Q: The target is dephospho-CoA kinase from Aquificaceae, possibly just one domain of it, and the starting binder is a nanobody; both chains are numbered sequentially as shown.
Target: MQYDWKKYEDKLKALREFLEKADALSPEVEAKLYLPGEEGAEKDAKVPYILLCYYTKENVCHKRKIELFEYYLQEDLKDLISKITSMAEEFAMEIEHSEYGGG
Starting nanobody: EVQLVESGGGLVQPGGSLRLSCTTSTSISSFDAIGWYRQAPGKQRELVASIIVDFYPEYADSMKGRFTISRDNARNTVFLEMNNLTTEDTAVYYCNAERWLSGGGDEDYWGQGTQVTVSS

In silico complex, binder last:
Amino acid sequence: MQYDWKKYEDKLKALREFLEKADALSPEVEAKLYLPGEEGAEKDAKVPYILLCYYTKENVCHKRKIELFEYYLQEDLKDLISKITSMAEEFAMEIEHSEYGGG
Amino acid sequence: EVQLVESGGGLVQPGGSLRLSCTTSTSISSFDAIGWYRQAPGKQRELVASIIVDFYPEYADSMKGRFTISRDNARNTVFLEMNNLTTEDTAVYYCNAERWLSGGGDEDYWGQGTQVTVSS
Repeated sequence: MQYDWKKYEDKLKALREFLEKADALSPEVEAKLYLPGEEGAEKDAKVPYILLCYYTKENVCHKRKIELFEYYLQEDLKDLISKITSMAEEFAMEIEHSEYGGG
Repeated sequence: EVQLVESGGGLVQPGGSLRLSCTTSTSISSFDAIGWYRQAPGKQRELVASIIVDFYPEYADSMKGRFTISRDNARNTVFLEMNNLTTEDTAVYYCNAERWLSGGGDEDYWGQGTQVTVSS
């Protein structure tokens, strides 16, 4: 659902700064924030989103998009970062189980 | 070793102002969050204000507009300016600094606290 994400500009800037730190979420998962209309963002993006990227042994990046619906941006920034970290950990575990247990 | 030293607490009349200081033994930029909590007698410790990732301030709703958090990186000091104080602001105020570690497990550092008493 679209919303006026620009009213959260300061919070989004802080989130971007945090995610740009080395190993911000984990050593295995890279994350990048994209804003609608930004260079490199998906052409049809309607809300800000985070693209998670998990690298495997084959140097393949498994990707997952987290769309930042308004209720995420209404949270305190510390709580939002904690939720994103948990999502990244769950994502990594899902990929590891698929890679390890895939027959 | 991380050390946090608070100062600036004291006795003040309702409507008055105080400025708390917290000096750290390490660079403030080494923390993901640094700020202030308080604990009144018989109550749980609660957030007052925090600076996240060096620049983003967050305040508890009840403090918005009355309290201002700021920092001086050159002096490794974080400030809390408290205005229009009421007796409900009487508490021990603690400086707190956090590092958010990948893989879980945050590092938490606390000062010894400074008493603020608002008395009519």
Every structure and every binding effect discussed here is computed, not measured. The first variant carries four edits: aspartate 32 to glycine in CDR1, isoleucine 52 to glycine and phenylalanine 55 to leucine in CDR2, and glycine 104 to aspartate in CDR3. How does it fare against the start, the first incumbent?

A: It is predicted to be severely damaging, so the start stays the incumbent. There, the binder's Asp32 forms a salt bridge with the target's Lys21, Ile52 lies against Leu77, and Phe55 covers Lys13, Ala14 and Glu17; Gly104 has no steady contact. The model finds no reliable pose for the variant. Glycine has no side chain to replace the first two contacts, a likely factor, but the four edits can't be separated.

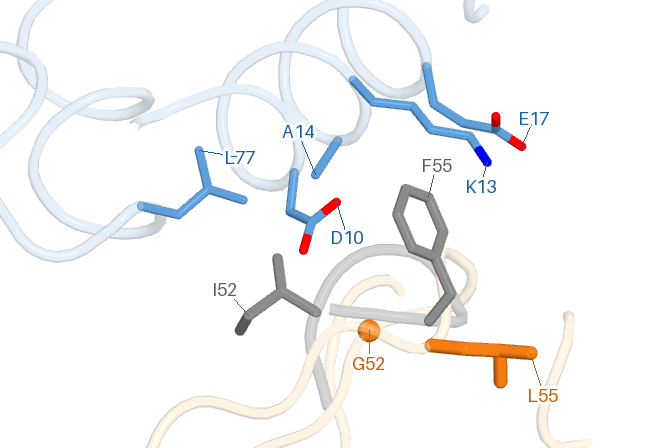
Close-up of phenylalanine 55 to leucine and isoleucine 52 to glycine, laid onto the earlier pose, with the old side chains gray, the new ones orange and target residues, including Ala14 and Leu77, blue. Each close-up shows one of several predicted models, with close polar atoms joined by dashes; a bond that most other predictions lack is treated as absent in the text.

Q: What about a single edit in CDR3, tryptophan 100 to aspartate?

A: This edit alone is predicted to impair binding greatly, and it is dropped. Trp100 rests on the target's Phe18, Lys78 and Ile81. With aspartate the placement becomes unreliable, so no new contacts can be read. Probably a small, charged side chain can't replace a broad aromatic one beside Phe18 and Ile81.

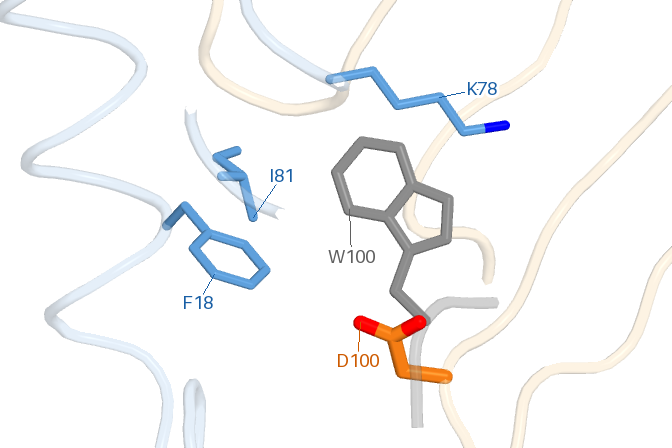
Close-up of tryptophan 100 to aspartate, laid onto the earlier pose, with target residues Phe18, Lys78 and Ile81.

Q: And serine 102 to arginine, also in CDR3?

A: It is predicted to be tolerated, with no real change, and the incumbent keeps its serine. Ser102 only grazes Asp23, Leu25, Ser26 and Pro27 on a target loop. Arginine lies against Leu25 instead. The contacts don't show why this fuller contact brings no gain.

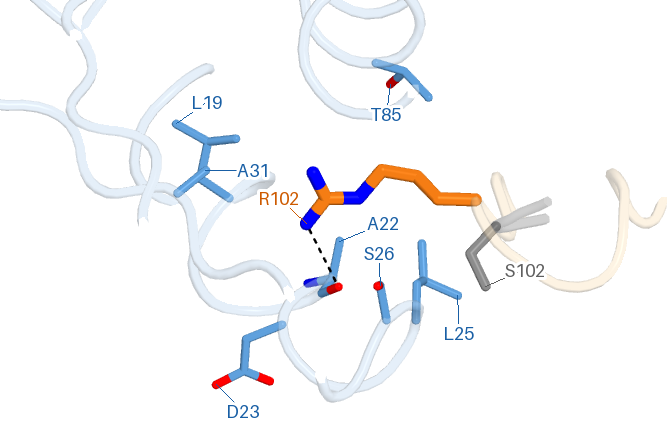
Close-up of serine 102 to arginine, with target residues including Asp23, Leu25 and Ser26.

Q: Next, glutamate 98 to tyrosine in CDR3?

A: It is predicted to improve binding by a large margin, and Tyr98 joins the incumbent. Glu98 makes a salt bridge with the target's Lys78; tyrosine gives that up and lies along the same lysine. Nearby, Trp100 gains packing and a hydrogen bond with Ser82, and Glu58 gains a hydrogen bond to the backbone of Lys78. Perhaps the aromatic ring suits the long carbon chain of lysine, with the neighbors' new contacts helping.

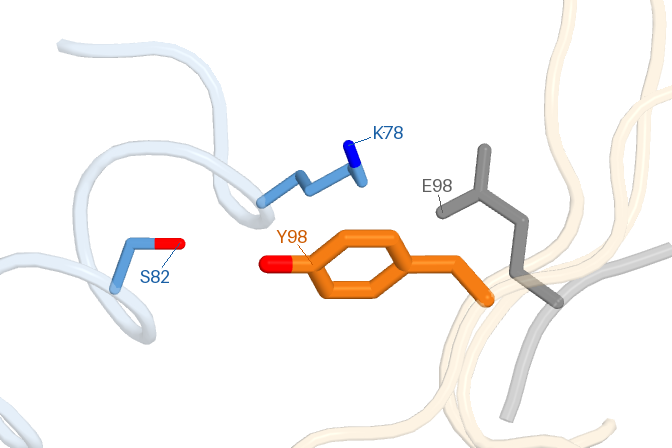
Close-up of glutamate 98 to tyrosine, with target residues Lys78 and Ser82.

Q: On that incumbent, four edits come together: tyrosine 56 to methionine in CDR2, then tyrosine 98 to phenylalanine, tryptophan 100 to phenylalanine and serine 102 to glutamate in CDR3.

A: The set is predicted to be severely damaging, and none of it is kept. Tyr56 covers Asp10, Lys11, Ala14 and Leu77, while Ser102 touches Asp23 and hydrogen-bonds to the backbone of Leu25. The variant has no dependable pose. Glutamate 102 would bring negative charge near Asp23, one possible cause, but nothing here isolates it.

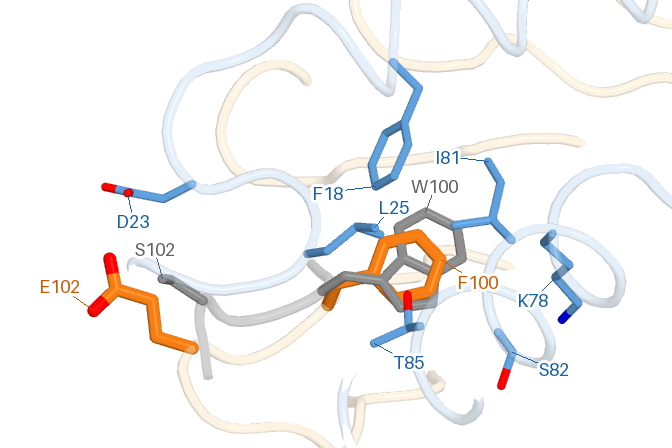
Close-up of tryptophan 100 to phenylalanine and serine 102 to glutamate, with target residues including Phe18, Asp23, Leu25 and Ile81.

Q: Aspartate 106 to serine, in CDR3, on its own?

A: It is predicted to be neutral, and the incumbent is unchanged. Neither side chain has a steady contact with the target, which fits the result. Elsewhere the shifts are small: Tyr37 gains a hydrogen bond to Lys78, and Trp100 loses its packing on Thr85.

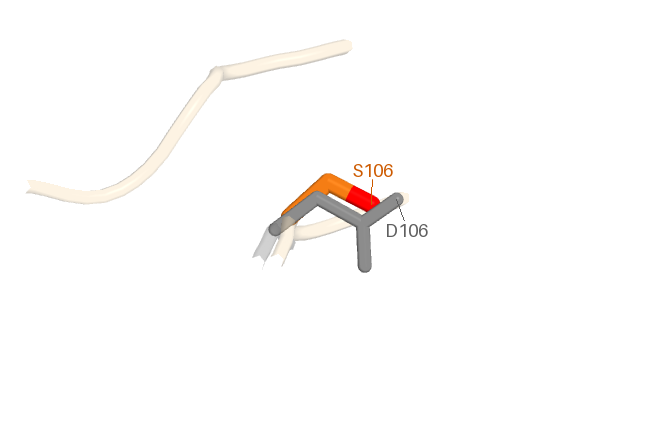
Close-up of aspartate 106 to serine, with no target residue close enough to be drawn.

Q: Now glycine 103 to tyrosine, together with that same aspartate 106 to serine?

A: The pair is predicted to be advantageous, a plain gain, and both edits enter the incumbent. Gly103 only brushes Leu25, Ser26 and Glu89. Tyr103 packs on Ser26, Pro27 and Glu28, hydrogen-bonds to Glu28, and pairs backbone to backbone with Leu25. Because serine 106 alone changes nothing on the same background, the gain probably comes from tyrosine 103, whose large side chain fills space glycine leaves empty.

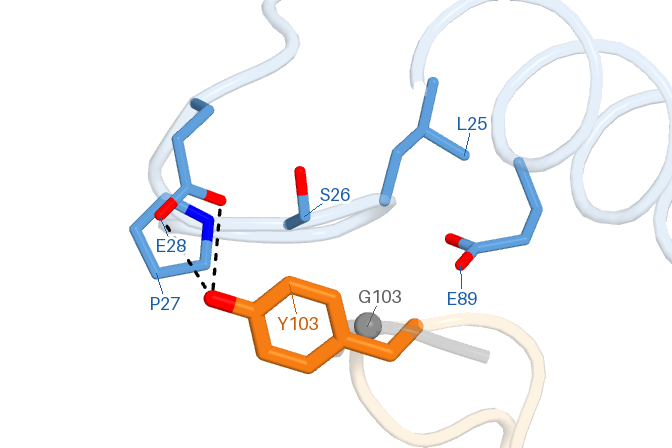
Close-up of glycine 103 to tyrosine, with target residues including Leu25, Pro27 and Glu28.

Q: Tryptophan 100 to tyrosine: does another aromatic serve there?

A: It is predicted to impair binding, though less drastically than aspartate did, and tryptophan stays. Trp100 packs on Phe18, Lys78, Ile81 and Thr85 and hydrogen-bonds to Ser82. Tyrosine keeps Phe18 and Ile81 and gains a hydrogen bond to the backbone of Lys78, but loses the rest. Its smaller ring likely covers less of the surface.

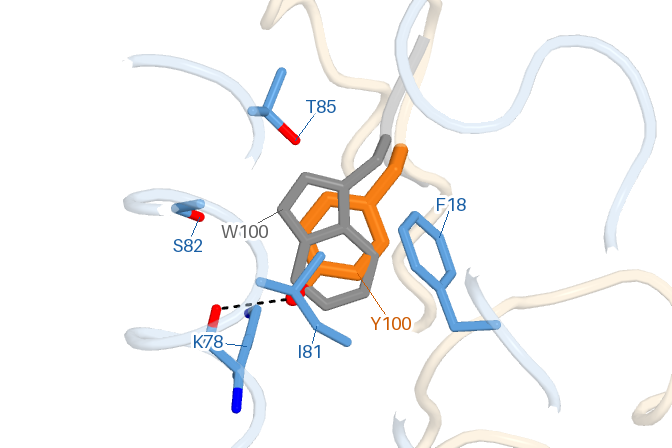
Close-up of tryptophan 100 to tyrosine, with target residues including Phe18, Lys78, Ile81 and Ser82.

Q: Glutamate 58 to histidine, in CDR2?

A: It is predicted to be severely damaging, and glutamate remains. Glu58 sits uncomfortably close to the like-charged Asp76, yet it packs on Asp76 and Leu77 and hydrogen-bonds to the backbone of Leu77 and Lys78. Histidine turns to Glu75 instead, and the whole pose changes. Losing those backbone hydrogen bonds may matter more than easing the charge clash.

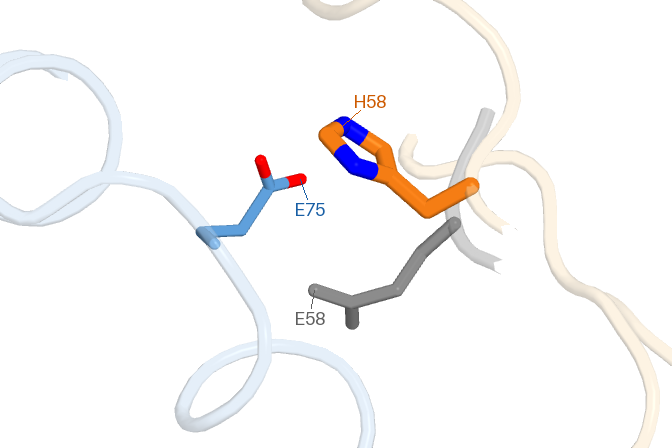
Close-up of glutamate 58 to histidine, the old binder laid onto the new pose, with target residue Glu75.

Q: Another set of four: phenylalanine 55 to tryptophan and tyrosine 56 to phenylalanine in CDR2, serine 102 to aspartate and tyrosine 103 to tryptophan in CDR3.

A: Together they are predicted to impair binding greatly, and the incumbent stands. Phe55 and Tyr56 lie on the target helix around Ala14, Ser102 hydrogen-bonds to the backbone of Asp23, and Tyr103 holds the Leu25 to Glu28 stretch. The model can't place the variant reliably. Aspartate 102 would add negative charge beside Asp23, a plausible but unisolated cause.

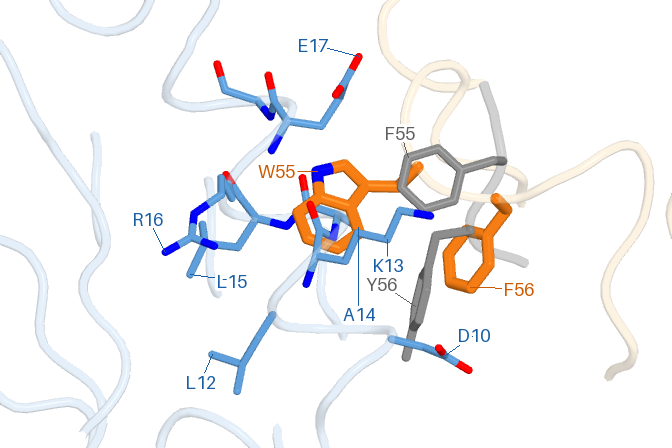
Close-up of phenylalanine 55 to tryptophan and tyrosine 56 to phenylalanine, laid onto the earlier pose, with target residues including Lys13, Ala14 and Glu17.

Q: Valine 53 to tyrosine in CDR2, paired with tyrosine 98 back to glutamate?

A: The pair is predicted to impair binding, and neither edit is carried forward. Val53 packs on Ala14, Glu17 and Phe18; Tyr53 keeps the first two and hydrogen-bonds to the backbone of Phe18. Glu98 regains its salt bridge with Lys78. Tyr56 also gains a hydrogen bond to Lys11, while Tyr37 loses its own to Lys78 and Ile52 its packing there. With gains and losses so mixed, the contacts don't explain the decline.

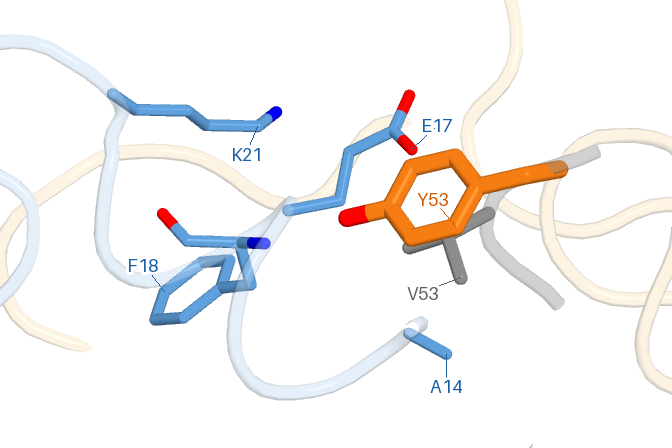
Close-up of valine 53 to tyrosine, the old binder laid onto the new pose, with target residues including Ala14, Glu17 and Phe18.

Q: Phenylalanine 55 to leucine and tyrosine 56 to histidine in CDR2, with asparagine 96 to leucine and glycine 104 to tryptophan in CDR3?

A: This combination is predicted to be severely damaging, and it is set aside. Phe55 and Tyr56 both cover Ala14, with Lys13 and Glu17 beside one and Asp10, Lys11 and Leu77 beside the other. Asn96 and Gly104 make only marginal contact, with Lys78 and Leu25. No trustworthy pose emerges. Smaller side chains at 55 and 56 may cover the helix less well, but the blame can't be divided.

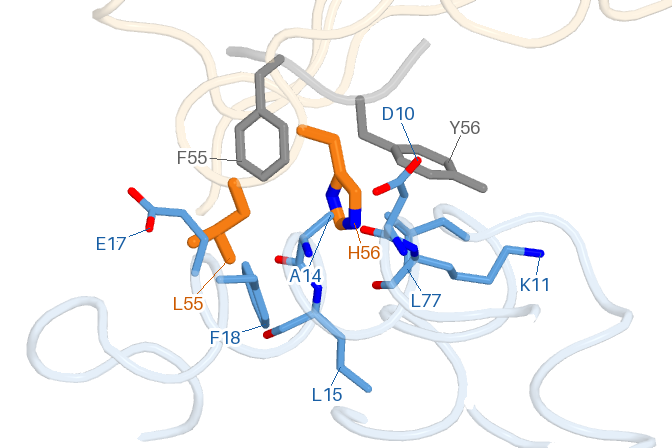
Close-up of tyrosine 56 to histidine and phenylalanine 55 to leucine, laid onto the earlier pose, with target residues including Lys11, Ala14 and Leu77.

Q: Phenylalanine 55 to tryptophan, tyrosine 56 to valine and glutamate 58 to leucine in CDR2, plus tyrosine 98 to lysine in CDR3?

A: Binding is predicted to be greatly impaired, so the incumbent holds. The edits disturb the aromatic pair on the helix, Glu58's hydrogen bonds to the backbone of Leu77 and Lys78, and Tyr98's packing on Lys78. The resulting pose is too uncertain to interpret. Lysine 98 would set positive charge against Lys78, which may contribute.

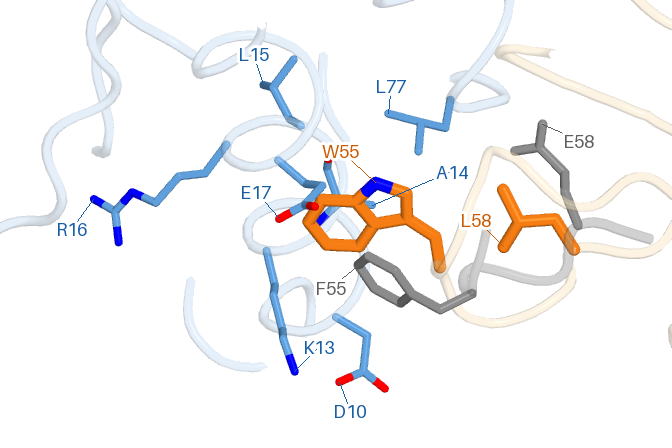
Close-up of phenylalanine 55 to tryptophan and glutamate 58 to leucine, laid onto the earlier pose, with target residues including Ala14, Glu17 and Leu77.

Q: Isoleucine 52 to proline, alone?

A: This one edit is predicted to be severely damaging, and isoleucine stays. Ile52 packs on Leu77 and Lys78; with proline, the model no longer settles on a binding mode. Proline is smaller and stiffer, so it probably can't fill the same greasy contact.

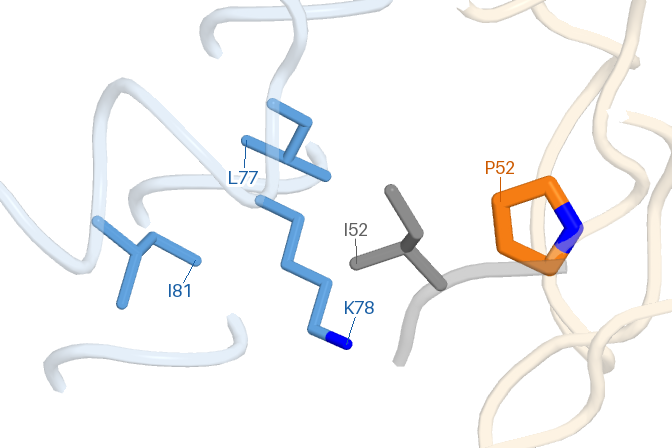
Close-up of isoleucine 52 to proline, with target residues Leu77, Lys78 and Ile81.

Q: Tyrosine 98 to arginine with tryptophan 100 to aspartate, both in CDR3?

A: The pair is predicted to be severely damaging, and it is rejected. It removes Tyr98's packing on Lys78 and Trp100's broad contact with Phe18, Lys78, Ile81 and Thr85, and leaves no credible pose. Aspartate 100 was just as harmful alone on an earlier incumbent, so it may suffice to explain this; arginine's share is unknown.

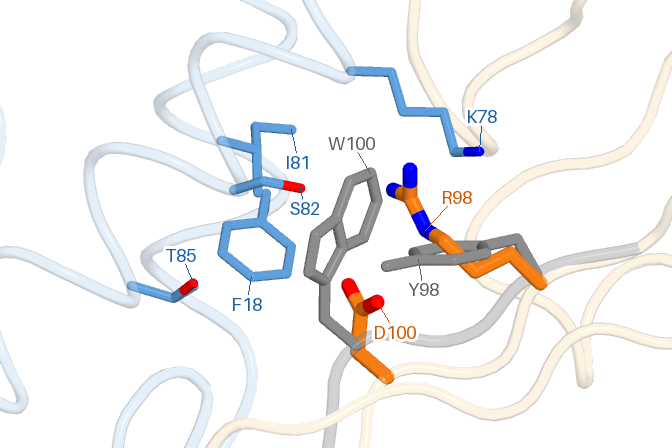
Close-up of tryptophan 100 to aspartate and tyrosine 98 to arginine, laid onto the earlier pose, with target residues including Phe18, Lys78 and Ile81.

Q: Valine 53 to tyrosine and tyrosine 98 to glutamate again, now with tyrosine 103 to histidine and aspartate 108 to glutamate, both in CDR3?

A: This set is predicted to improve binding plainly, and all four edits are adopted. Tyr53 packs on Ala14, Glu17 and Phe18, and Glu98 again bridges to Lys78. His103 keeps the backbone pairing with Leu25 and the packing on Ser26 and Pro27, but trades its hydrogen bond to Glu28 for one to Glu89. Asp108 had no steady contact; Glu108 forms a second salt bridge with Lys78, perhaps because its side chain is longer. Since the first two edits alone impaired binding, the gain seems to need histidine 103, glutamate 108 or both.

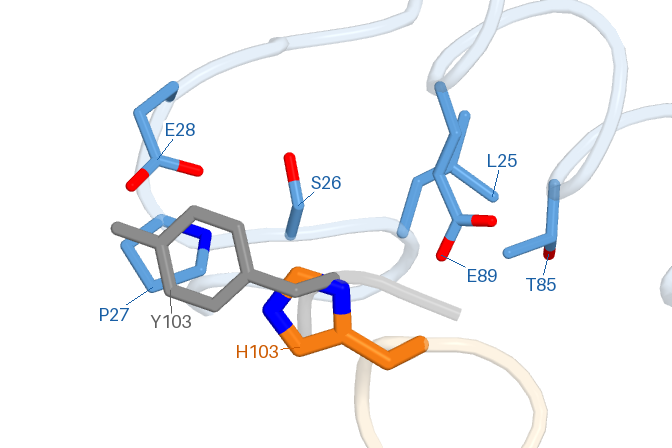
Close-up of tyrosine 103 to histidine, with target residues including Leu25, Ser26, Pro27 and Glu89.

Q: Which design ends up best?

A: That last variant, predicted to bind far better than the start. It differs from the start at four positions: tyrosine 53, histidine 103, serine 106 and glutamate 108. Position 98 has returned to its original glutamate.
Final nanobody: EVQLVESGGGLVQPGGSLRLSCTTSTSISSFDAIGWYRQAPGKQRELVASIIYDFYPEYADSMKGRFTISRDNARNTVFLEMNNLTTEDTAVYYCNAERWLSHGGSEEYWGQGTQVTVSS

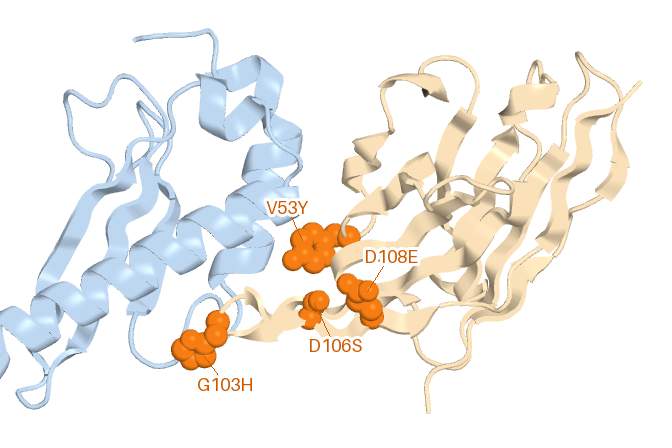
The whole final complex, target pale blue and binder pale orange, with side chains that differ from the start as orange spheres.

Q: So what does this target want from a binder?

A: The predictions favor a greasy, aromatic core ringed by well-placed charge. Position 100 wants tryptophan over Phe18 and Ile81: tyrosine is worse and aspartate far worse. Position 52 wants isoleucine against Leu77, not proline. Position 58 favors glutamate over histidine, despite Asp76 nearby.

Phe55 and Tyr56 cover the helix around Ala14. Every variant that changes them fails, but always with other edits, so keeping them is prudent rather than proven. The same caution applies to Asp32, which pairs with Lys21.

Lys78 accepts either tyrosine or glutamate at 98, depending on the surrounding residues, and glutamate 108 can add a second salt bridge. Positive charge at 98 appears only in failed combinations and is best avoided. Position 103 rewards a side chain that reaches the loop around Leu25 to Pro27: tyrosine, or histidine in the final set. At 102, serine serves well and arginine is tolerated, while acids near Asp23 look risky, though they were never tested alone. Position 106 makes no steady contact and can be serine at no predicted cost.